# An antibody Fv against SET domain-containing protein 4

The starting design was an antibody Fv, made of heavy-chain (HC) and light-chain (LC) variable domains, that sat against a largely helical surface of SET domain-containing protein 4.

Target sequence: MYQVTDSFSYFRNLTFGWDGPSWRLLTALKLLCLEAEEFTCWKKVLLGEIISDTNEKTSLDIAQKICHYFIEETNAVLQKVSHMKDEESALINQLTLVETLWTEELKILQASAEILTSLQTAFT

Starting design: VH: QVQLVQSGAEVKKPGASVKVSCKASGYNSQYLILHWVRQAPGQRLEWMGDIIIFIGPIGYNQKFKGRVTITRDTSASTAYMELSSLRSEDTAVYYCARFLYGTLASWGQGTLVTVSS VL: DIVMTQSPLSLPVTPGEPASISCRSRQSLPSDSSYYYYAWYLQKPGQSPQLLIYKGSNRFSGVPDRFSGSGSGTDFTLKISRVEAEDVGVYYCFQSYKRPFTFGGGTKLEIK

In silico complex, binder last:
């Protein structure tokens, strides 16, 4: 738990926030989603220009999948912590702190997921 | 929570244009999505169009046949709706609203536009 | 355009009694997501609309639990388990599935 939560928790804080996905994450996804004929437009992507509806839709879909992967992982951690609290009365204070931190992380991820859904709706 | 503050009421003559502003505060993100909706006296709400602040306008209700133009000032988190070639039936309260949760979650206070000769 | 039809148009209710408002979309939507894009609003006299229910059945923050939304295919319903005086106003359904987004015609809820 410690190794997984440390690396993913830090990465999640840099990728998704209360105000949506980070600009850097979304820009990286747009670059990765360039079609072969679109590659010459990479500088426009870095400048924030829309190069195609397909690129925008595909990059948002991938960002949403990553966000939901983190939500699933966070829920799994919270479920494990809840079980441990039932069995480990001597660790209740430490486990309550972990639960609080991961509950806040879940709320942040859910806020980003909702913003991503709203953006995806724009391209339907 | 985001708060949306709209410009004040306006009185216009037929054939003129009106430009209503909507300033967002409490949320300073490029992902801000704003919609414009109007309501004529005693009538249903009518969707006009939408904008993502960073990107620009996304779609318009074709009922207005190109008379509506939605713009923004990204640095001020402000959107504008301009309705041209005004007619008496354009008399309505004009709302801006933030799109989130798959719908219009937060609404501005409304701007009454009266079109009379 | 997706036409949204509400019924009833006027709904007088005795305080404490239940109320039910129906909305029907003219066009069929995919069955696995047909009410996902539906929302309910209350517009109290002289006020902006306020969100009650989003994505068909989710109560917005601060909305009392006496309000509930449900749906089946193209038909969906707002229910108020016990109407209170503060519930008076015009209720609107809304679809955000396909542009132009459209509202229902409204249901005026009144206390008898």
């Amino acid at each position: 738990m410690y190794q997984v939560t440390d690396s993913f928790s830090y990465f999640r804080n840099l990728t998704f926030g209360w105000d949506g996905p980070s600009w850097r994450l979304l820009t990286a996804l747009k670059l990765l989603c360039l079609e072969a004929e679109e590659f010459t437009c990479w500088k426009k992507v870095l400048l924030g220009e829309i190069i195609s509806d397909t690129n925008e839709k595909t990059s948002l879909d991938i960002a949403q999948k990553i966000c939901h992967y983190f939500i699933e992982e966070t829920n799994a951690v919270l479920q494990k912590v809840s079980h441990m609290k039932d069995e480990e009365s001597a660790l209740i204070n430490q486990l309550t702190l972990v639960e609080t931190l991961w509950t806040e992380e879940l709320k942040i991820l859910q806020a980003s997921a909702e913003i991503l859904t709203s953006l995806q709706t724009a391209f339907t | 929570q985001v708060q949306l503050v709209q410009s004040g009421a306006e009185v216009k003559k037929p054939g003129a244009s009106v430009k209503v502003s909507c300033k967002a505060s409490g949320y300073n993100s490029q992902y801000l999505i704003l919609h414009w909706v109007r309501q004529a006296p005693g009538q249903r709400l009518e969707w006009m169009g939408d904008i993502i602040i960073f990107i620009g306008p996304i779609g318009y209700n074709q009922k207005f046949k190109g008379r509506v133009t939605i713009t923004r000032d990204t640095s001020a988190s402000t959107a504008y709706m301009e309705l041209s070639s005004l007619r008496s039936e354009d008399t309505a309260v004009y709302y801006c609203a933030r799109f989130l949760y798959g719908t219009l979650a937060s609404w501005g206070q409304g701007t009454l536009v009266t079109v009379s000769s | 355009d997706i036409v949204m039809t509400q019924s009833p148009l006027s709904l007088p209710v005795t305080p404490g009694e239940p109320a039910s408002i129906s909305c029907r979309s003219r066009q069929s939507l995919p069955s696995d997501s047909s009410y996902y894009y539906y929302a309910w609003y209350l517009q109290k006299p002289g006020q902006s609309p306020q969100l009650l229910i989003y994505k068909g059945s989710n109560r917005f923050s601060g909305v009392p639990d006496r309000f509930s939304g449900s749906g089946s295919g193209t038909d969906f319903t707002l229910k108020i388990s016990r109407v209170e005086a503060e519930d008076v106003g015009v209720y609107y359904c809304f679809q955000s599935y396909k542009r132009p987004f459209t509202f229902g015609g409204g249901t005026k809820l009144e206390i008898k």

Every structure and effect on binding described here came from a structure prediction model, so each is a presumably reasonable guess and none was measured. Numbering runs sequentially along each chain, with no antibody numbering scheme applied. Binder residues carry the label HC or LC, and unlabelled residues belong to the target.

The heavy chain made most of the contacts. CDR-H1 lay against the target loop from Asp19 to Pro21 and reached the helical residues Trp23, Leu26, Ile115, Ser118 and Leu119. CDR-H2 met a hydrophobic patch of Trp23, Ile50, Leu119 and Ala122, while CDR-H3 followed the helix from Glu114 to Thr121. LC Lys55 formed a salt bridge with Glu114.

A script chose the mutations. Each variant was built on the best design so far, called the incumbent, and compared with it.

## Around the helix bearing Leu119

The first mutation was LC R99Y, in CDR-L3, where the arginine only grazed Thr121, Ala122 and Thr124. The variant came out far behind in the prediction. It could not be placed on the target with confidence, so the tyrosine's contacts were unknown. The arginine's faint contacts did not explain so large a loss, though its charge or its support of neighboring loops may have mattered.

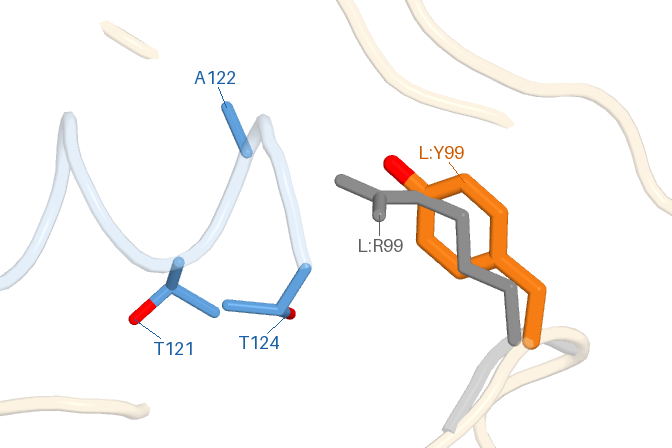
LC R99Y laid onto the incumbent's pose, with the old side chain in gray, the new one in orange, and target Thr121, Ala122 and Thr124 in blue. In every panel, a dashed line is a polar contact in that particular model; a bond that most other predictions lack is treated as absent in the text.

HC I52L exchanged a CDR-H2 isoleucine, which rested on Leu119, for its isomer. The prediction put this variant behind the starting design and gave it no reliable pose. Isoleucine branches at the β-carbon and leucine one carbon farther out, so the result suggested that shape mattered here even with size and hydrophobicity preserved.

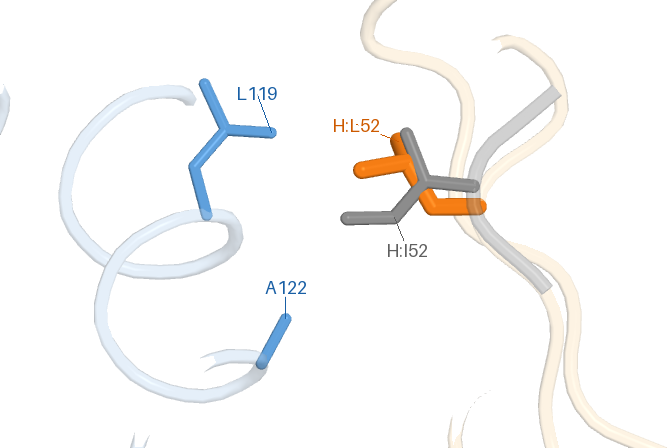
HC I52L beside target Leu119 and Ala122.

In CDR-H1, HC Y31R replaced a tyrosine that lay among Gly20, Pro21, Leu26, Ile115 and Leu119 and hydrogen-bonded to the backbone of Pro21. This variant fell far behind in the prediction, and no trustworthy arrangement of the complex emerged. A mostly nonpolar niche probably suited an aromatic ring much better than a flexible, charged side chain, which is costly to remove from water.

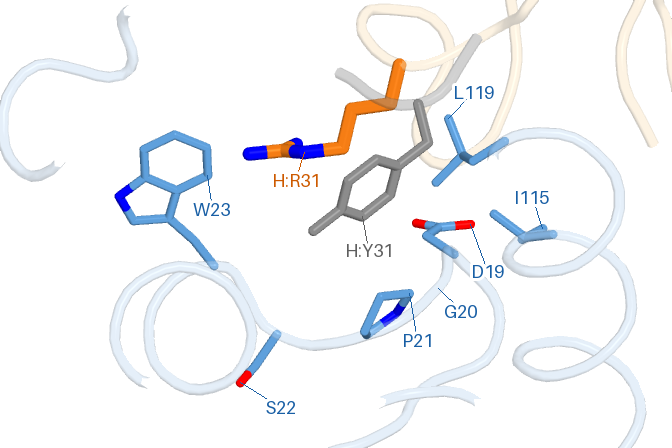
HC Y31R laid onto the incumbent's pose, among target residues including Gly20, Pro21, Trp23, Ile115 and Leu119.

## CDR-H3 and the light chain near Thr117

HC G102L added a side chain to CDR-H3 where glycine had only brushed Glu114 and Ser118. The variant came out ahead in the prediction and became the incumbent. The leucine packed against Thr117, while HC Phe99 lost its contact with Thr121. Threonine offers a methyl group for nonpolar packing, and covering it plausibly outweighed that loss. Replacing glycine may also have made the loop less flexible.

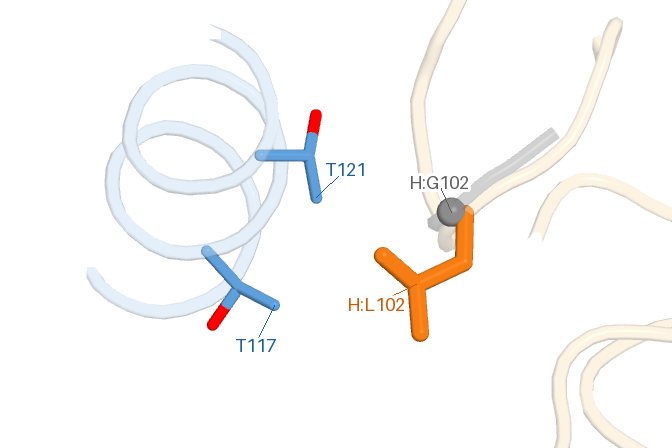
HC G102L with target Thr117 and Thr121.

With that leucine carried forward, HC L100Y altered a nearby residue that lay against Glu114 and Ile115. In the prediction it landed far behind the incumbent. The pose was too uncertain to read contacts from, but one possibility was that the long, rigid tyrosine did not fit the space that leucine had occupied against the helix.

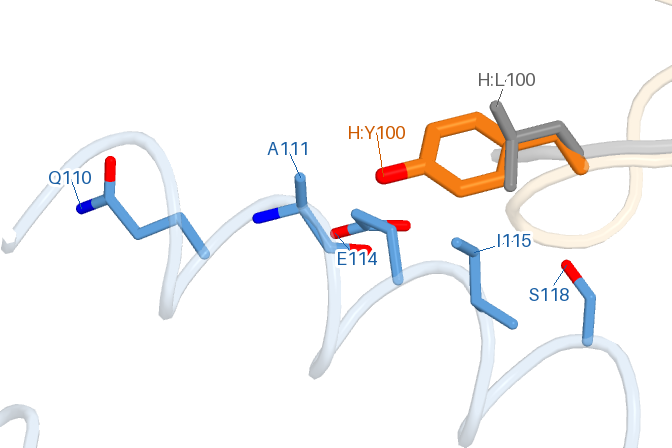
HC L100Y laid onto the incumbent's pose, near target Gln110, Ala111, Glu114, Ile115 and Ser118.

LC Y35T shortened a CDR-L1 tyrosine that also touched Thr117 in the incumbent. The two designs came out about level in the prediction, and the tyrosine stayed. Threonine made no consistent contact with the target, so the ring's contribution seemed dispensable, perhaps because HC Leu102 already covered the same residue.

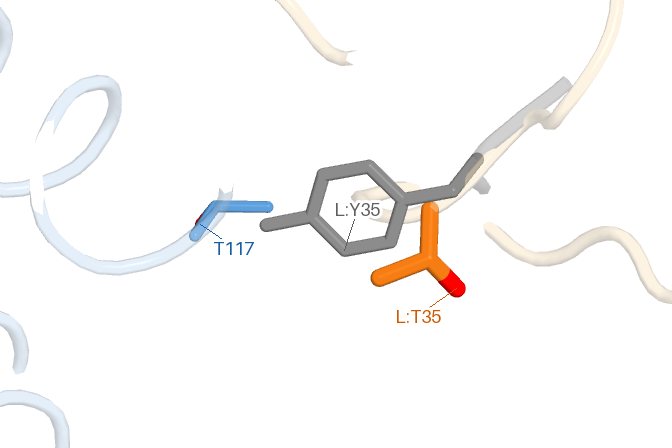
LC Y35T and target Thr117.

## CDR-H1 beside Trp23

HC Q30T changed a glutamine that had packed against Trp23 in the starting design but only skimmed it in the incumbent. The prediction placed the variant ahead, and it became the new incumbent. Threonine settled against Trp23, and HC Tyr31 and HC Phe54 gained contacts with the same indole ring. HC Asn28 picked up packing on Asp19, although HC Ser29 lost its hydrogen bond to that residue's backbone. The short, β-branched side chain probably helped the loops close around Trp23, so the benefit may have extended beyond the mutated residue.

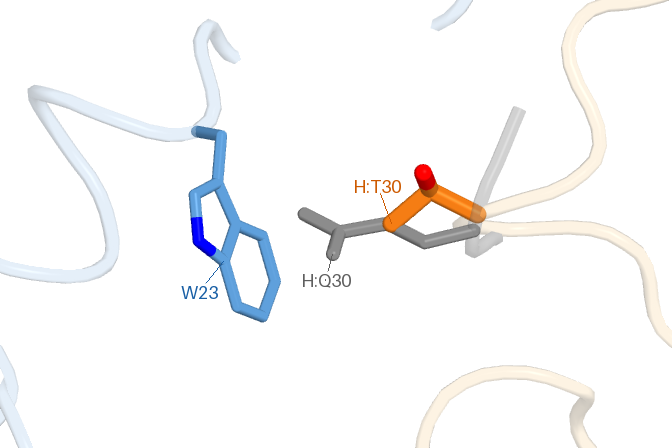
HC Q30T next to target Trp23.

## CDR-H3 along the helix

HC Y101E was made on the design carrying HC G102L and HC Q30T. The tyrosine packed against Glu114, and its backbone hydrogen-bonded to Ser118. This variant came out far behind in the prediction, without a dependable pose. The mutation removed a broad ring and put a negative charge near Glu114, where repulsion was a likely penalty.

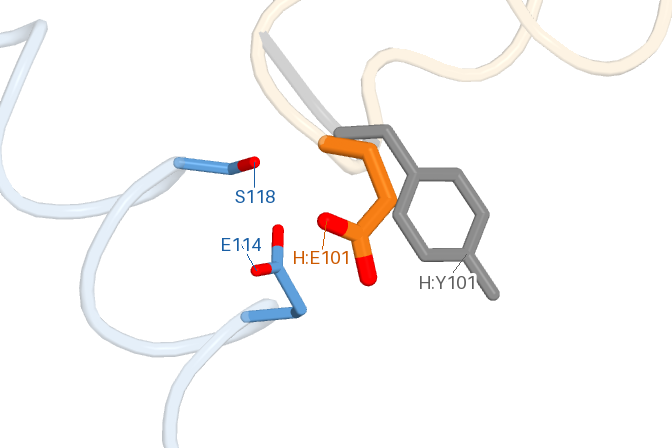
HC Y101E laid onto the incumbent's pose, with target Glu114 and Ser118.

HC F99K put lysine in place of a phenylalanine that leaned on Ser118. The incumbent stayed far ahead of it in the prediction. Lysine kept the Ser118 contact and added a hydrogen bond to Thr121. Elsewhere, HC Ile52 reached Ala122, HC Leu102 reached Thr121, and LC Arg99 hydrogen-bonded to the backbone of Ala122. Against those gains, HC Ile58 left Ala122 and HC Tyr101 lost its backbone bond to Ser118. New contacts were thus no guarantee of improvement, presumably because they could not repay the loss of the ring and the partial burial of a charge.

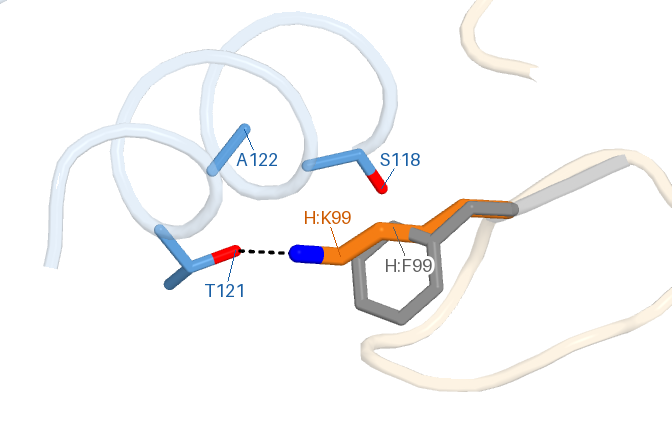
HC F99K with target Ser118, Thr121 and Ala122.

At the base of CDR-H3, HC R98I replaced an arginine that made only glancing contact with Ile115. The variant finished far behind in the prediction. Isoleucine found no lasting contact with the target, and the contacts of CDR-H1 shifted. HC Ser29 returned to Asp19 with packing and a hydrogen bond to its backbone, HC Asn28 left Asp19, and both HC Thr30 and HC Tyr31 lost Trp23. The arginine may therefore have acted indirectly, by holding the neighboring loop in position.

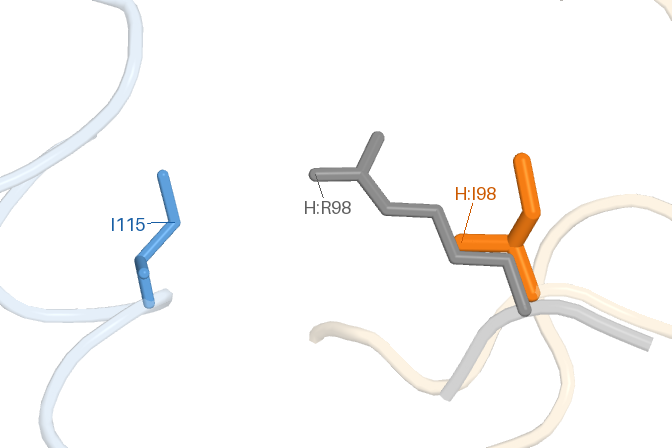
HC R98I and target Ile115.

HC L100T revisited the leucine lying on Glu114 and Ile115, this time with a smaller, more polar residue. It too came out far behind in the prediction. Threonine lost both contacts and scarcely reached Ser118. Together with the tyrosine result, this suggested a need for a medium-sized nonpolar side chain, long enough to reach the helix without crowding it.

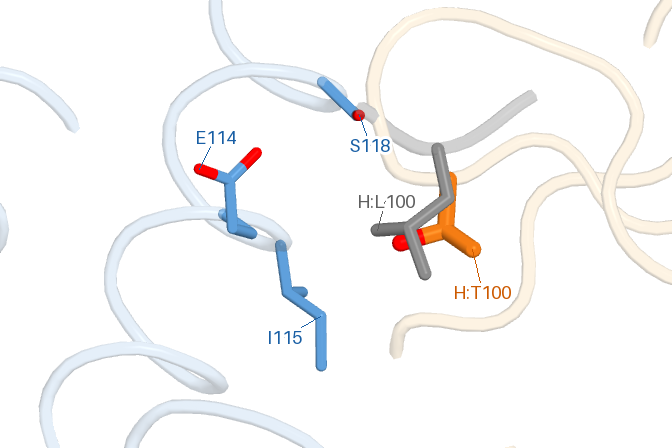
HC L100T near target Glu114, Ile115 and Ser118.

## CDR-H1 and CDR-H2, from Asp19 to Phe123

HC Y27K replaced a CDR-H1 tyrosine that touched Asp19 and Ile115 and hydrogen-bonded to the Asp19 backbone. The prediction left this variant far behind. Lysine barely reached Trp18 and Asp19, while HC Asn28 lost Asp19 and HC Phe54 lost Leu119. Although a positive charge near an aspartate might look attractive, no salt bridge appeared. The tyrosine's ring and hydrogen bond had probably anchored this edge of the interface.

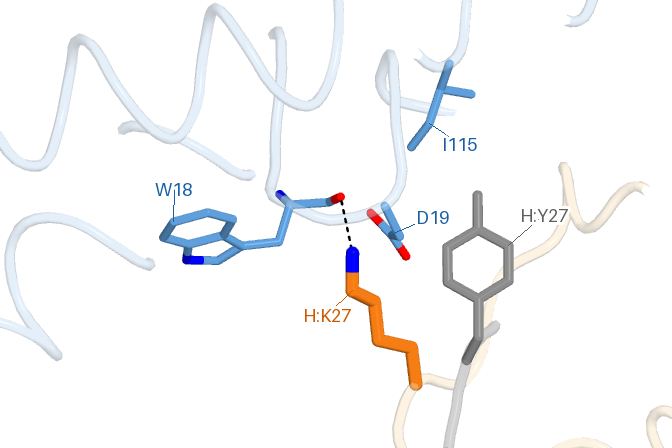
HC Y27K with target Trp18, Asp19 and Ile115.

HC F54Y added a hydroxyl to the CDR-H2 ring that sat against Trp23, Leu26 and Leu119. This variant came out ahead in the prediction and took over as the incumbent. Tyrosine retained Trp23 and Leu26, traded Leu119 for Ile50, and formed a hydrogen bond with Glu56. The likely advantage was that the ring stayed on the hydrophobic patch while its hydroxyl found a polar partner at the edge.

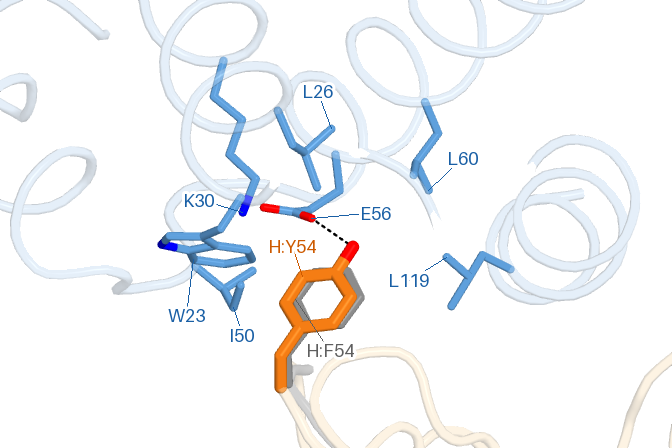
HC F54Y among target residues including Trp23, Leu26, Ile50, Glu56 and Leu119.

Beside the new tyrosine, HC I55S replaced an isoleucine in contact with Ile50 and Phe123. The variant fell behind in the prediction. Serine still touched Ile50 but no longer Phe123, and HC Tyr54 lost both Ile50 and its bond to Glu56. HC Pro57 moved onto Ala122 and Phe123 as HC Ile58 left Ala122. The isoleucine's bulk seemed both to cover nonpolar surface and to help position its neighbor.

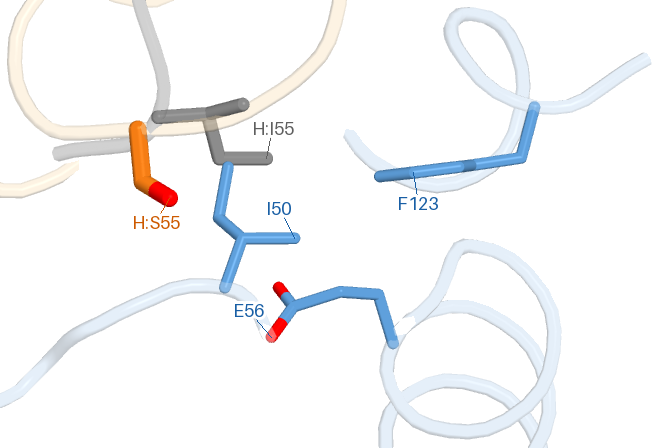
HC I55S with target Ile50, Glu56 and Phe123.

HC Y31W enlarged the ring that now touched Gly20, Pro21, Trp23, Leu26, Ile115 and Leu119 and hydrogen-bonded to the Pro21 backbone. Tryptophan came out behind tyrosine in the prediction. It kept the same partners and the hydrogen bond, so the contacts did not explain the difference. Read alongside the larger setback with arginine, the result suggested a niche that favored an aromatic residue and fitted tyrosine more comfortably.

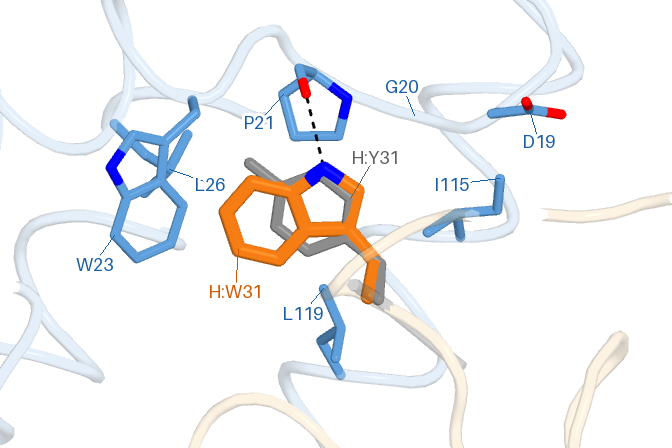
HC Y31W among target Asp19, Gly20, Pro21, Trp23, Leu26, Ile115 and Leu119.

HC I52L then came up again on the current incumbent, where the isoleucine still rested on Leu119. Once more the prediction put leucine behind. This time its contacts could be read, and it touched both Leu119 and Phe123. Those contacts did not account for the loss, but the same outcome in two backgrounds supported a preference for isoleucine's β-branched shape.

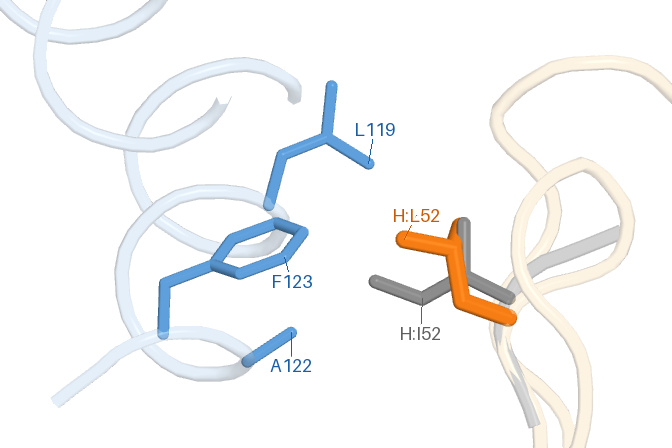
HC I52L with target Leu119, Ala122 and Phe123.

## The whole interface

The best design carried HC Q30T, HC F54Y and HC G102L, with the light chain unchanged. It came out far ahead of the starting design in the prediction, and its interface was modelled with confidence.

Final design: VH: QVQLVQSGAEVKKPGASVKVSCKASGYNSTYLILHWVRQAPGQRLEWMGDIIIYIGPIGYNQKFKGRVTITRDTSASTAYMELSSLRSEDTAVYYCARFLYLTLASWGQGTLVTVSS VL: DIVMTQSPLSLPVTPGEPASISCRSRQSLPSDSSYYYYAWYLQKPGQSPQLLIYKGSNRFSGVPDRFSGSGSGTDFTLKISRVEAEDVGVYYCFQSYKRPFTFGGGTKLEIK

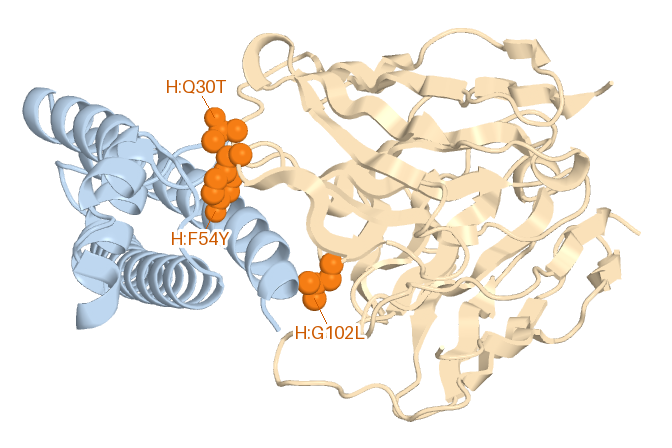
The final complex, with the target in pale blue, the binder in pale orange, and the side chains changed by HC Q30T, HC F54Y and HC G102L as orange spheres.

The predictions favored a binder that covered Trp23, Leu26, Ile50 and the helix from Glu114 to Phe123 with closely fitting, largely nonpolar side chains. Tyrosine suited the sites where a ring could pack near a hydrogen-bond partner, with HC Tyr31 at the Pro21 backbone and HC Tyr54 at Glu56. Aromatic residues were also preferred to the charged replacements tried at HC Tyr27, HC Phe99 and HC Tyr101. Around those rings, the favored residues were a compact HC Thr30 against Trp23, β-branched HC Ile52 and HC Ile55 on the hydrophobic patch, and HC Leu100 and HC Leu102 along the helix.

The predictions also favored keeping HC Arg98 and LC Arg99 despite their slight contact with the target, whereas LC Tyr35 tolerated threonine. The salt bridge from LC Lys55 to Glu114 was present in the final design but was never tested by mutation. The changes to avoid were putting charges in place of interface rings, shrinking HC Ile55 or HC Leu100 to small polar residues, and enlarging HC Tyr31 or HC Leu100.